Interface substitutions in a minibinder against a Chitinophaga MarR family regulator

The starting design is a 66-residue minibinder that rests two helices against a largely helical site on its target, a MarR family DNA-binding transcriptional regulator from Chitinophaga. All structures and effects on binding described here are computed predictions, not measurements.

Target sequence: MKSPEEIVHIKALGEAVSVVRDSMRHFVQRRLREQNIDLTFEMLQVISTLMERGEINQQEIANLLNKDKTSITYLLDNLSKRGLVVRVEDPTDRRNKIIHMTAAGRGVTDLLIPIIQELHTKVSKGLSADYIRNVTRSLLVIKSNLEEE

Starting design: SEEKKKRVQREGFRLTEKLYEEFKSQNPSLETRQRVARALMKVSKSLAEIPFSDVGSFVEEMRKVL

Folding the sequences together gives this model.
């Protein structure tokens, strides 16, 4: 049973995680607008996933990003309208389409380099690499605990 | 027809892939890559919305980008 003091710290952690994610999104989206790059933070998450994993279907993207299928469909529609991805029928499962990233989609990462560098510099200011690594490990343990039945 | 437009669109994206890889193989500077990426986004968006009527027109547009 958690003490009242422990409960306060657990609540503060949840609030901090939420605020940090929102702050990162707002920072990136502001820089994208300043550079006239017509993309959202969420679309970049999809592009990044496709860069790492290659040709995967829509359900796999939803699972990797921990988003529902409707949200991923919306993001893929927006990326497709911009010519950054194309959908191809999956011969093994016609209900799920395989997502191919176009050359334009792959080129987006070059536009992001200075934005991501600035983000990383700001995020790490005042924090050692060891502290960042430990925070990351702790967050992944929490994620794993929440996914257990 | 709708099937013909989809086929031209797929071929346009495939050709864009080939040209982009040739461009990247020249080890271009970051500034050049960024300029090409911006132009490529415009061309790819146009291809997604209104496919070019023939491959020749598309090649000419890509030459301006690369």
């Amino acid at each position: 049973m958690k003490s009242p003091e422990e409960i306060v710290h657990i609540k503060a952690l949840g609030e901090a995680v939420s605020v940090v994610r929102d702050s990162m999104r707002h920072f990136v989206q502001r820089r994208l607008r300043e550079q006239n790059i017509d993309l959202t933070f969420e679309m970049l998450q999809v592009i990044s996933t496709l860069m790492e994993r290659g040709e995967i279907n829509q359900q796999e993207i939803a699972n990797l990003l921990n988003k529902d299928k409707t949200s991923i469909t919306y993001l893929l529609d927006n990326l497709s309208k911009r010519g950054l991805v194309v959908r191809v029928e999956d011969p093994t499962d016609r209900r799920n389409k395989i997502i191919h990233m176009t050359a334009a989609g792959r080129g987006v990462t070059d536009l992001l380099i200075p934005i991501i560098q600035e983000l990383h510099t700001k995020v790490s200011k005042g924090l050692s690499a060891d502290y960042i690594r430990n925070v990351t490990r702790s967050l992944l343990v929490i994620k794993s605990n929440l996914e257990e039945e | 027809s709708e099937e013909k437009k989809k086929r031209v669109q797929r071929e346009g994206f495939r050709l864009t892939e080939k040209l982009y890889e040739e461009f990247k193989s020249q080890n271009p500077s970051l500034e050049t890559r960024q300029r090409v990426a911006r132009a490529l986004m415009k061309v790819s968006k146009s291809l997604a919305e209104i496919p070019f009527s023939d491959v020749g027109s598309f090649v000419e547009e890509m030459r301006k980008v690369l």

On binder helix 1, F13 and Y20 lie against the target, while E17 and E21 form salt bridges with target R106. Helix 2 runs from target I113 and D110 to target R82, and its central A37, L40 and M41 cover target A103, A104, G107, V108 and L111. Each step modifies the parent sequence, meaning the best design so far.

1. R33Y/Q34I replaces binder R33, which forms a salt bridge with target D110, and Q34, which hydrogen-bonds to the D110 backbone and touches target L111. Introducing the pair is predicted to lower binding sharply. No reliable bound arrangement emerges, plausibly because both polar links to D110 disappear together.

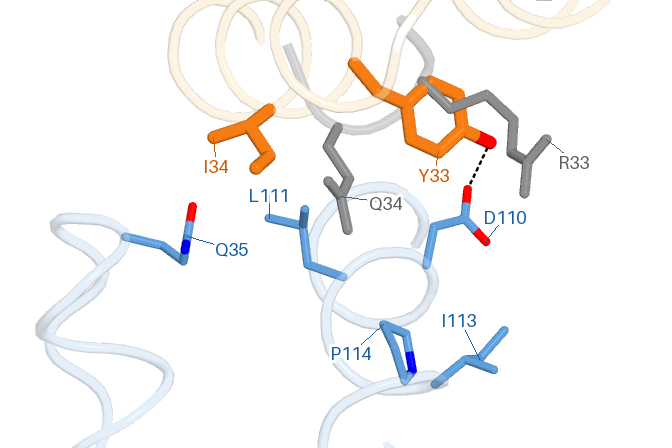
R33Y/Q34I near target D110 and L111, with old side chains gray, new ones orange and target residues blue. The close-ups each come from a single predicted structure, whose polar contacts are dashed; the discussion ignores those that don't recur across predictions.

2. Y20Q/A37H changes a tyrosine lying on target A103 and an alanine set against target G107 and L111. If these substitutions were made, binding would be expected to suffer severely. Binder Q20 hydrogen-bonds to the A103 backbone and H37 to target D110, but binder M41 leaves target V108. Histidine may be too bulky for this close approach.

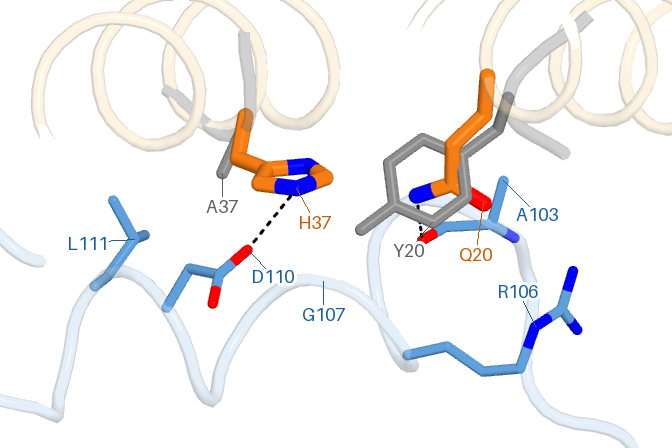
Y20Q/A37H beside target A103, G107, D110 and L111.

3. E17Q/R33Y neutralizes the binder's salt-bridge partners for target R106 and D110, respectively. The variant is predicted to associate far less readily than the parent sequence. It cannot be placed with confidence, which suggests that at least one of these charge pairs matters.

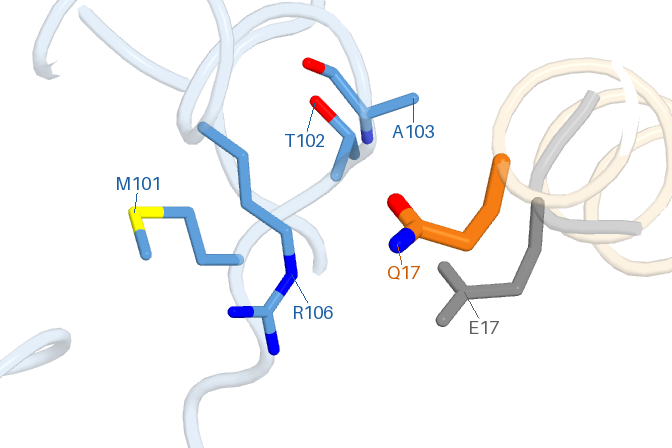
E17Q beside target T102, A103 and R106.

4. Y20F/Q34K removes the hydroxyl from the ring on target A103 and replaces the glutamine bonded to the target D110 backbone. In modelled binding, the variant underperforms the parent sequence. Binder F20 still meets A103 and K34 still meets target L111, so the lost D110 hydrogen bond is a likely, though not isolated, cause.

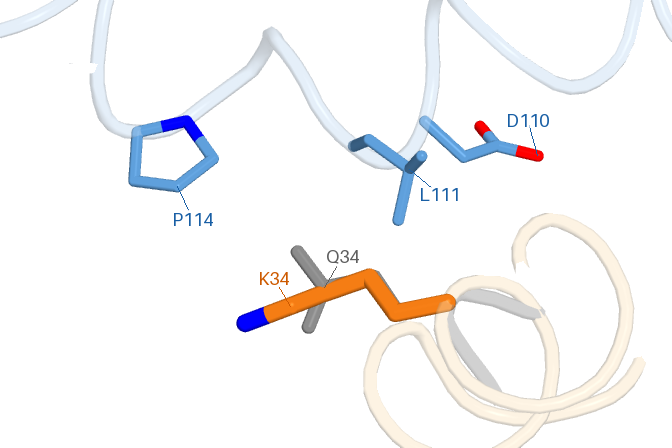
Q34K with target D110, L111 and P114.

5. R33N/Q34L exchanges the two binder residues holding target D110 for a short amide and a hydrocarbon side chain. Introducing them is expected to weaken binding greatly. The complex is left uncertain, presumably because asparagine lacks arginine's charge and reach and the leucine side chain cannot hydrogen-bond.

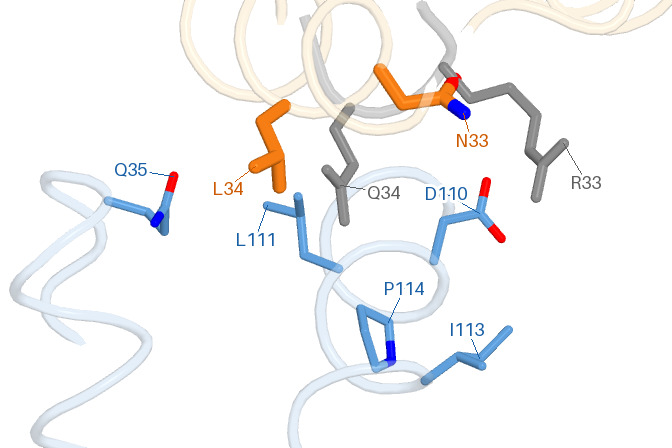
R33N/Q34L near target D110, L111 and I113.

6. R38T/L40K shortens an arginine that reaches the backbone of target Q35 and leans on L111, and charges the position covering target A103 and A104. With these changes, predicted binding would be badly compromised. No dependable placement is found; threonine may fall short of Q35, and lysine would be costly to bury against alanines.

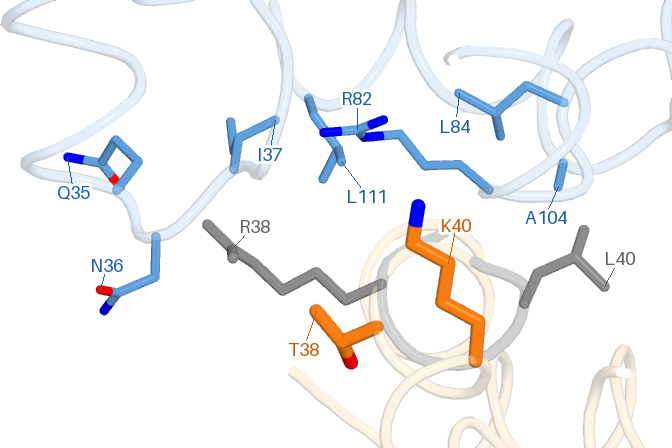
R38T/L40K laid onto the earlier design's pose, near target Q35, A104 and L111.

7. L30N/R33Y alters the binder's nonpolar contact with target I113 and its salt bridge to target D110. The variant is computed to associate much less readily than the parent sequence. As with every R33 replacement so far, its position is unresolved, which implicates the arginine, although R33 has not been changed alone.

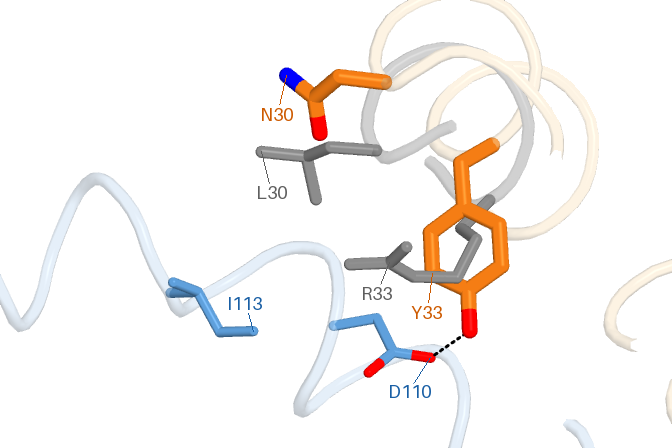
L30N/R33Y with target D110 and I113.

8. L40Y/K45W puts large aromatics in place of the leucine on target A103 and A104 and the lysine along target R82. The variant's predicted binding falls far below that of the parent sequence. Binder W45 keeps the R82 contact, whereas Y40 retains only A104. The rings may fit poorly, but so small a contact change hardly explains the loss.

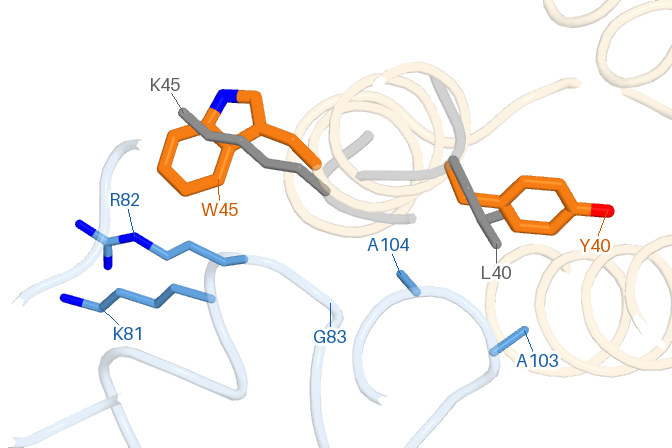
L40Y/K45W beside target R82, A103 and A104.

9. F13Y/R38A adds a hydroxyl to the ring on target G83, V86 and T102, and truncates the arginine touching target Q35 and L111. Introducing both is predicted to lower binding. Binder Y13 loses G83, A38 makes no lasting contact, and R33 releases target D110, which binder Y20 now hydrogen-bonds instead. R38 may therefore help seat helix 2.

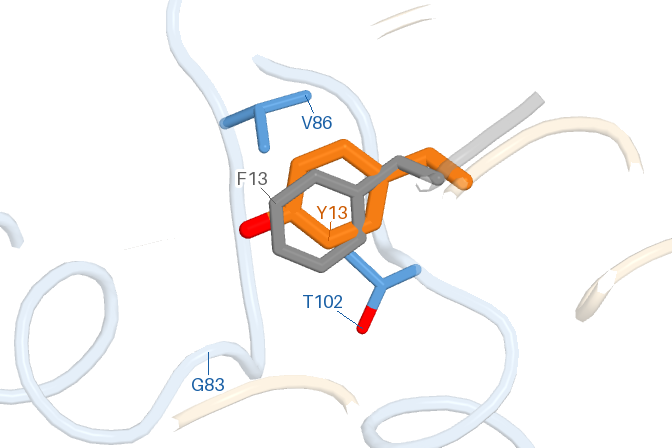
F13Y with target G83, V86 and T102.

10. E17D/P51E shortens the acid paired with target R106 and replaces a binder loop proline that has no regular target partner. If both were made, binding would be expected to improve, and the variant becomes the parent sequence. Binder D17 keeps the salt bridge and adds hydrogen bonds to target H100 and the A103 backbone, while binder Y20 gains contact with R106. Since E51 remains unengaged, aspartate is the likelier contributor, though the two are not tested separately.

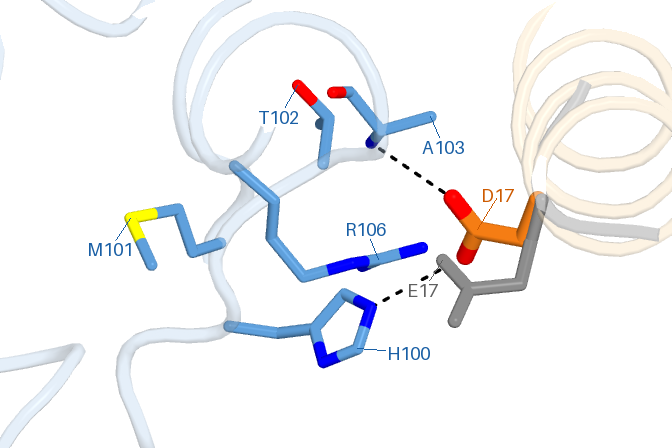
E17D beside target H100, A103 and R106.

11. Y20I/A48T replaces the ring on target A103 and R106 and an alanine grazing target S80, K81 and G83. The variant is predicted to associate far less readily than the parent sequence. Binder T48 hydrogen-bonds to the K81 backbone, but I20 keeps only A103, and binder K24 now lies near the similarly charged R106. Together with step 2, this suggests that position 20 benefits from an aromatic ring.

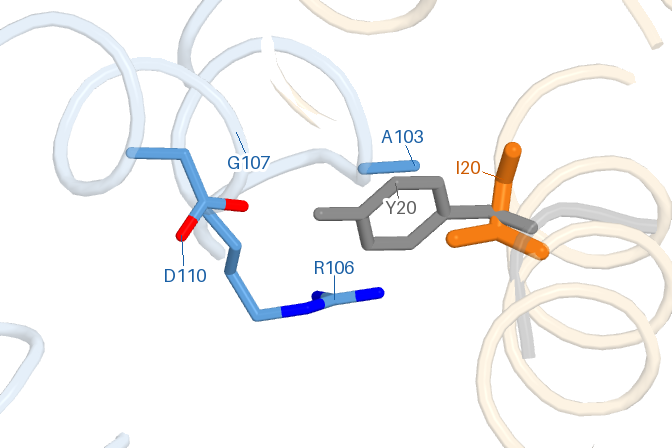
Y20I near target A103, R106 and G107.

12. F13L/D17G trims the ring on target G83, V86 and T102 and removes the carboxylate engaging target H100, A103 and R106. Computed binding trails that of the parent sequence. Binder L13 still touches V86 and T102 and adds H100, whereas G17 merely brushes R106, so the missing polar interactions may account for the decline.

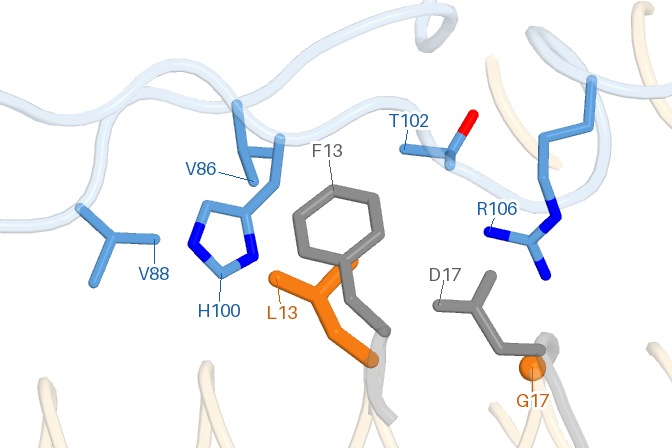
F13L/D17G near target V86, H100, T102 and R106, with the old binder laid onto the new pose.

13. K45E/A48G reverses the charge beside target R82 and removes the methyl group skimming target S80, K81 and G83. Introducing the pair is expected to reduce binding. Binder E45 stays on R82 and adds a hydrogen bond between their backbones, while G48 disengages. These contacts give no clear explanation, although glycine may destabilize helix 2.

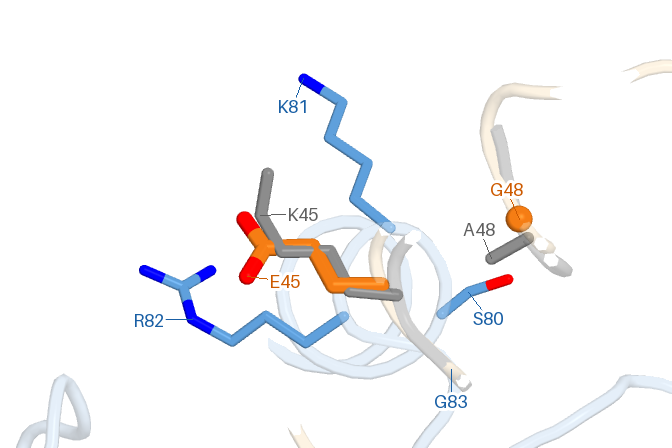
K45E/A48G with target S80, K81, R82 and G83.

14. L19M/E49N changes a leucine without persistent target contact and a glutamate that only just reaches target K81. With these substitutions, predicted binding would improve, and both are carried forward. Binder N49 hydrogen-bonds to the K81 backbone and binder S44 to that of target G83, while M19 finds no partner. An amide can donate a hydrogen bond where a carboxylate cannot, which may explain the gain, though M19 could act indirectly.

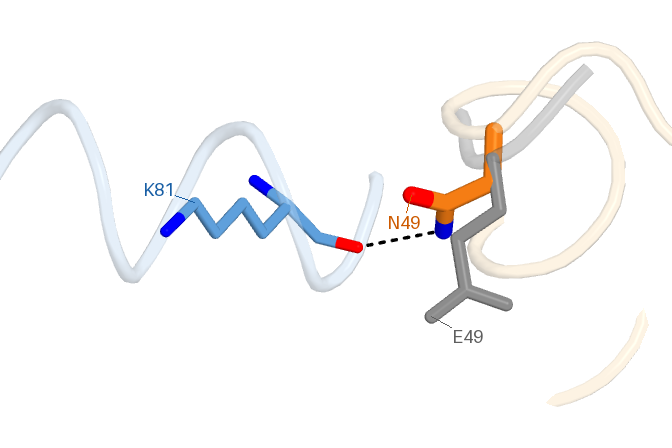
E49N beside target K81.

15. F13Y/L30I modifies the ring now resting on target V86 and T102 and the leucine on target I113. The variant is modelled to associate about as readily as the parent sequence, which is retained. Binder Y13 preserves both contacts and I30 shifts to target D110. This apparent tolerance of tyrosine points to R38A as the more probable liability in step 9.

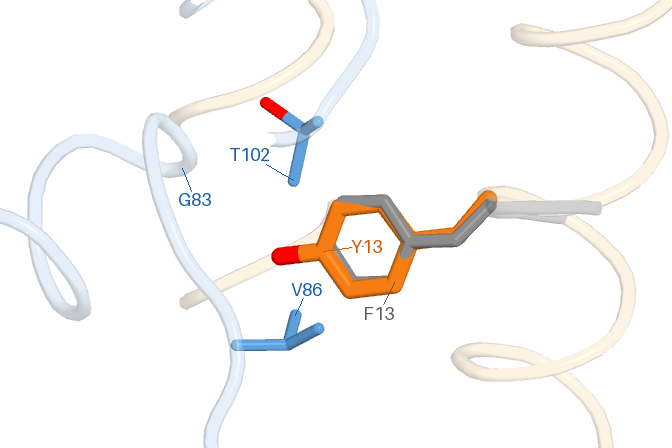
F13Y near target G83, V86 and T102.

16. T16Q/E21T lengthens a residue in marginal contact with target A103 and removes one of two acids paired with target R106. In predicted binding the variant outperforms the parent sequence, and it is kept. Binder Q16 lies on A103 and hydrogen-bonds to the backbone of target A103 and A104, and binder R38 gains a hydrogen bond to target Q35. T21 scarcely reaches R106, so glutamine's new bonds may outweigh the lost salt bridge.

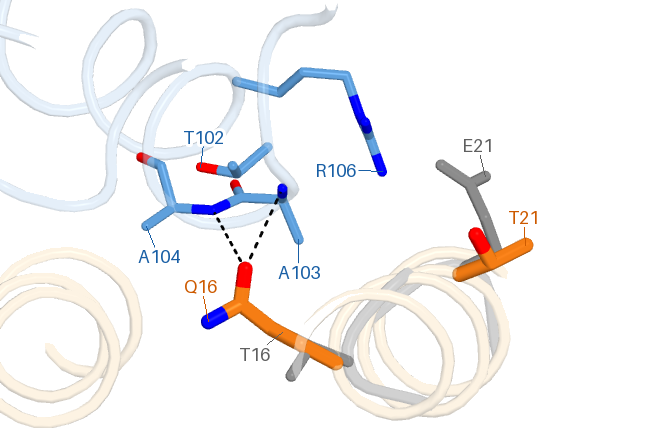
T16Q/E21T with target A103, A104 and R106.

The best design overall carries T16Q/E17D/L19M/E21T/E49N/P51E. Its interface is modelled with confidence, and it is predicted to bind far better than the starting design.

Final design: SEEKKKRVQREGFRLQDKMYTEFKSQNPSLETRQRVARALMKVSKSLANIEFSDVGSFVEEMRKVL

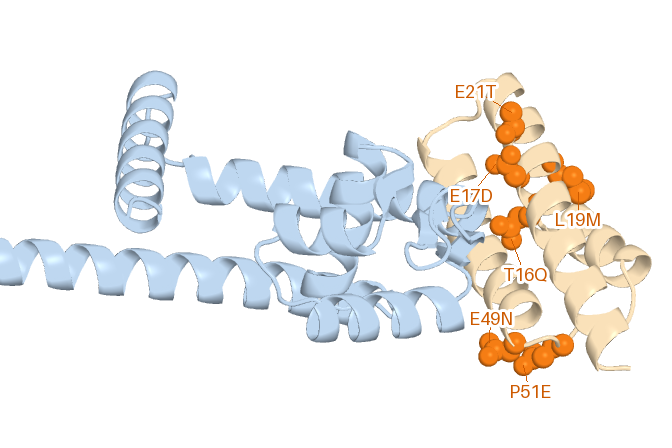
The whole final complex, with the target pale blue, the binder pale orange and side chains that differ from the start as orange spheres.

For this target, the predictions favor a compact nonpolar center on binder helix 2, with a small A37 against target G107 and L111, and aliphatic L40 and M41 over target A103, A104, L84 and V108. Long polar side chains appear to secure it: binder R33 and Q34 at target D110, and binder R38 at target Q35. On helix 1 they favor aromatics at 13 and 20 and aspartate at 17 facing target R106, whereas the acid at 21 seems dispensable. Amides at binder positions 16 and 49 that reach the target backbone accompany further gains.

The predictions disfavor hydrophobic replacements at binder positions 33 and 34, bulk or charge at 37 and 40, a short side chain at 38, and glycine at 17 or 48. Because every substitution is tested in a pair, these preferences for individual positions remain inferences.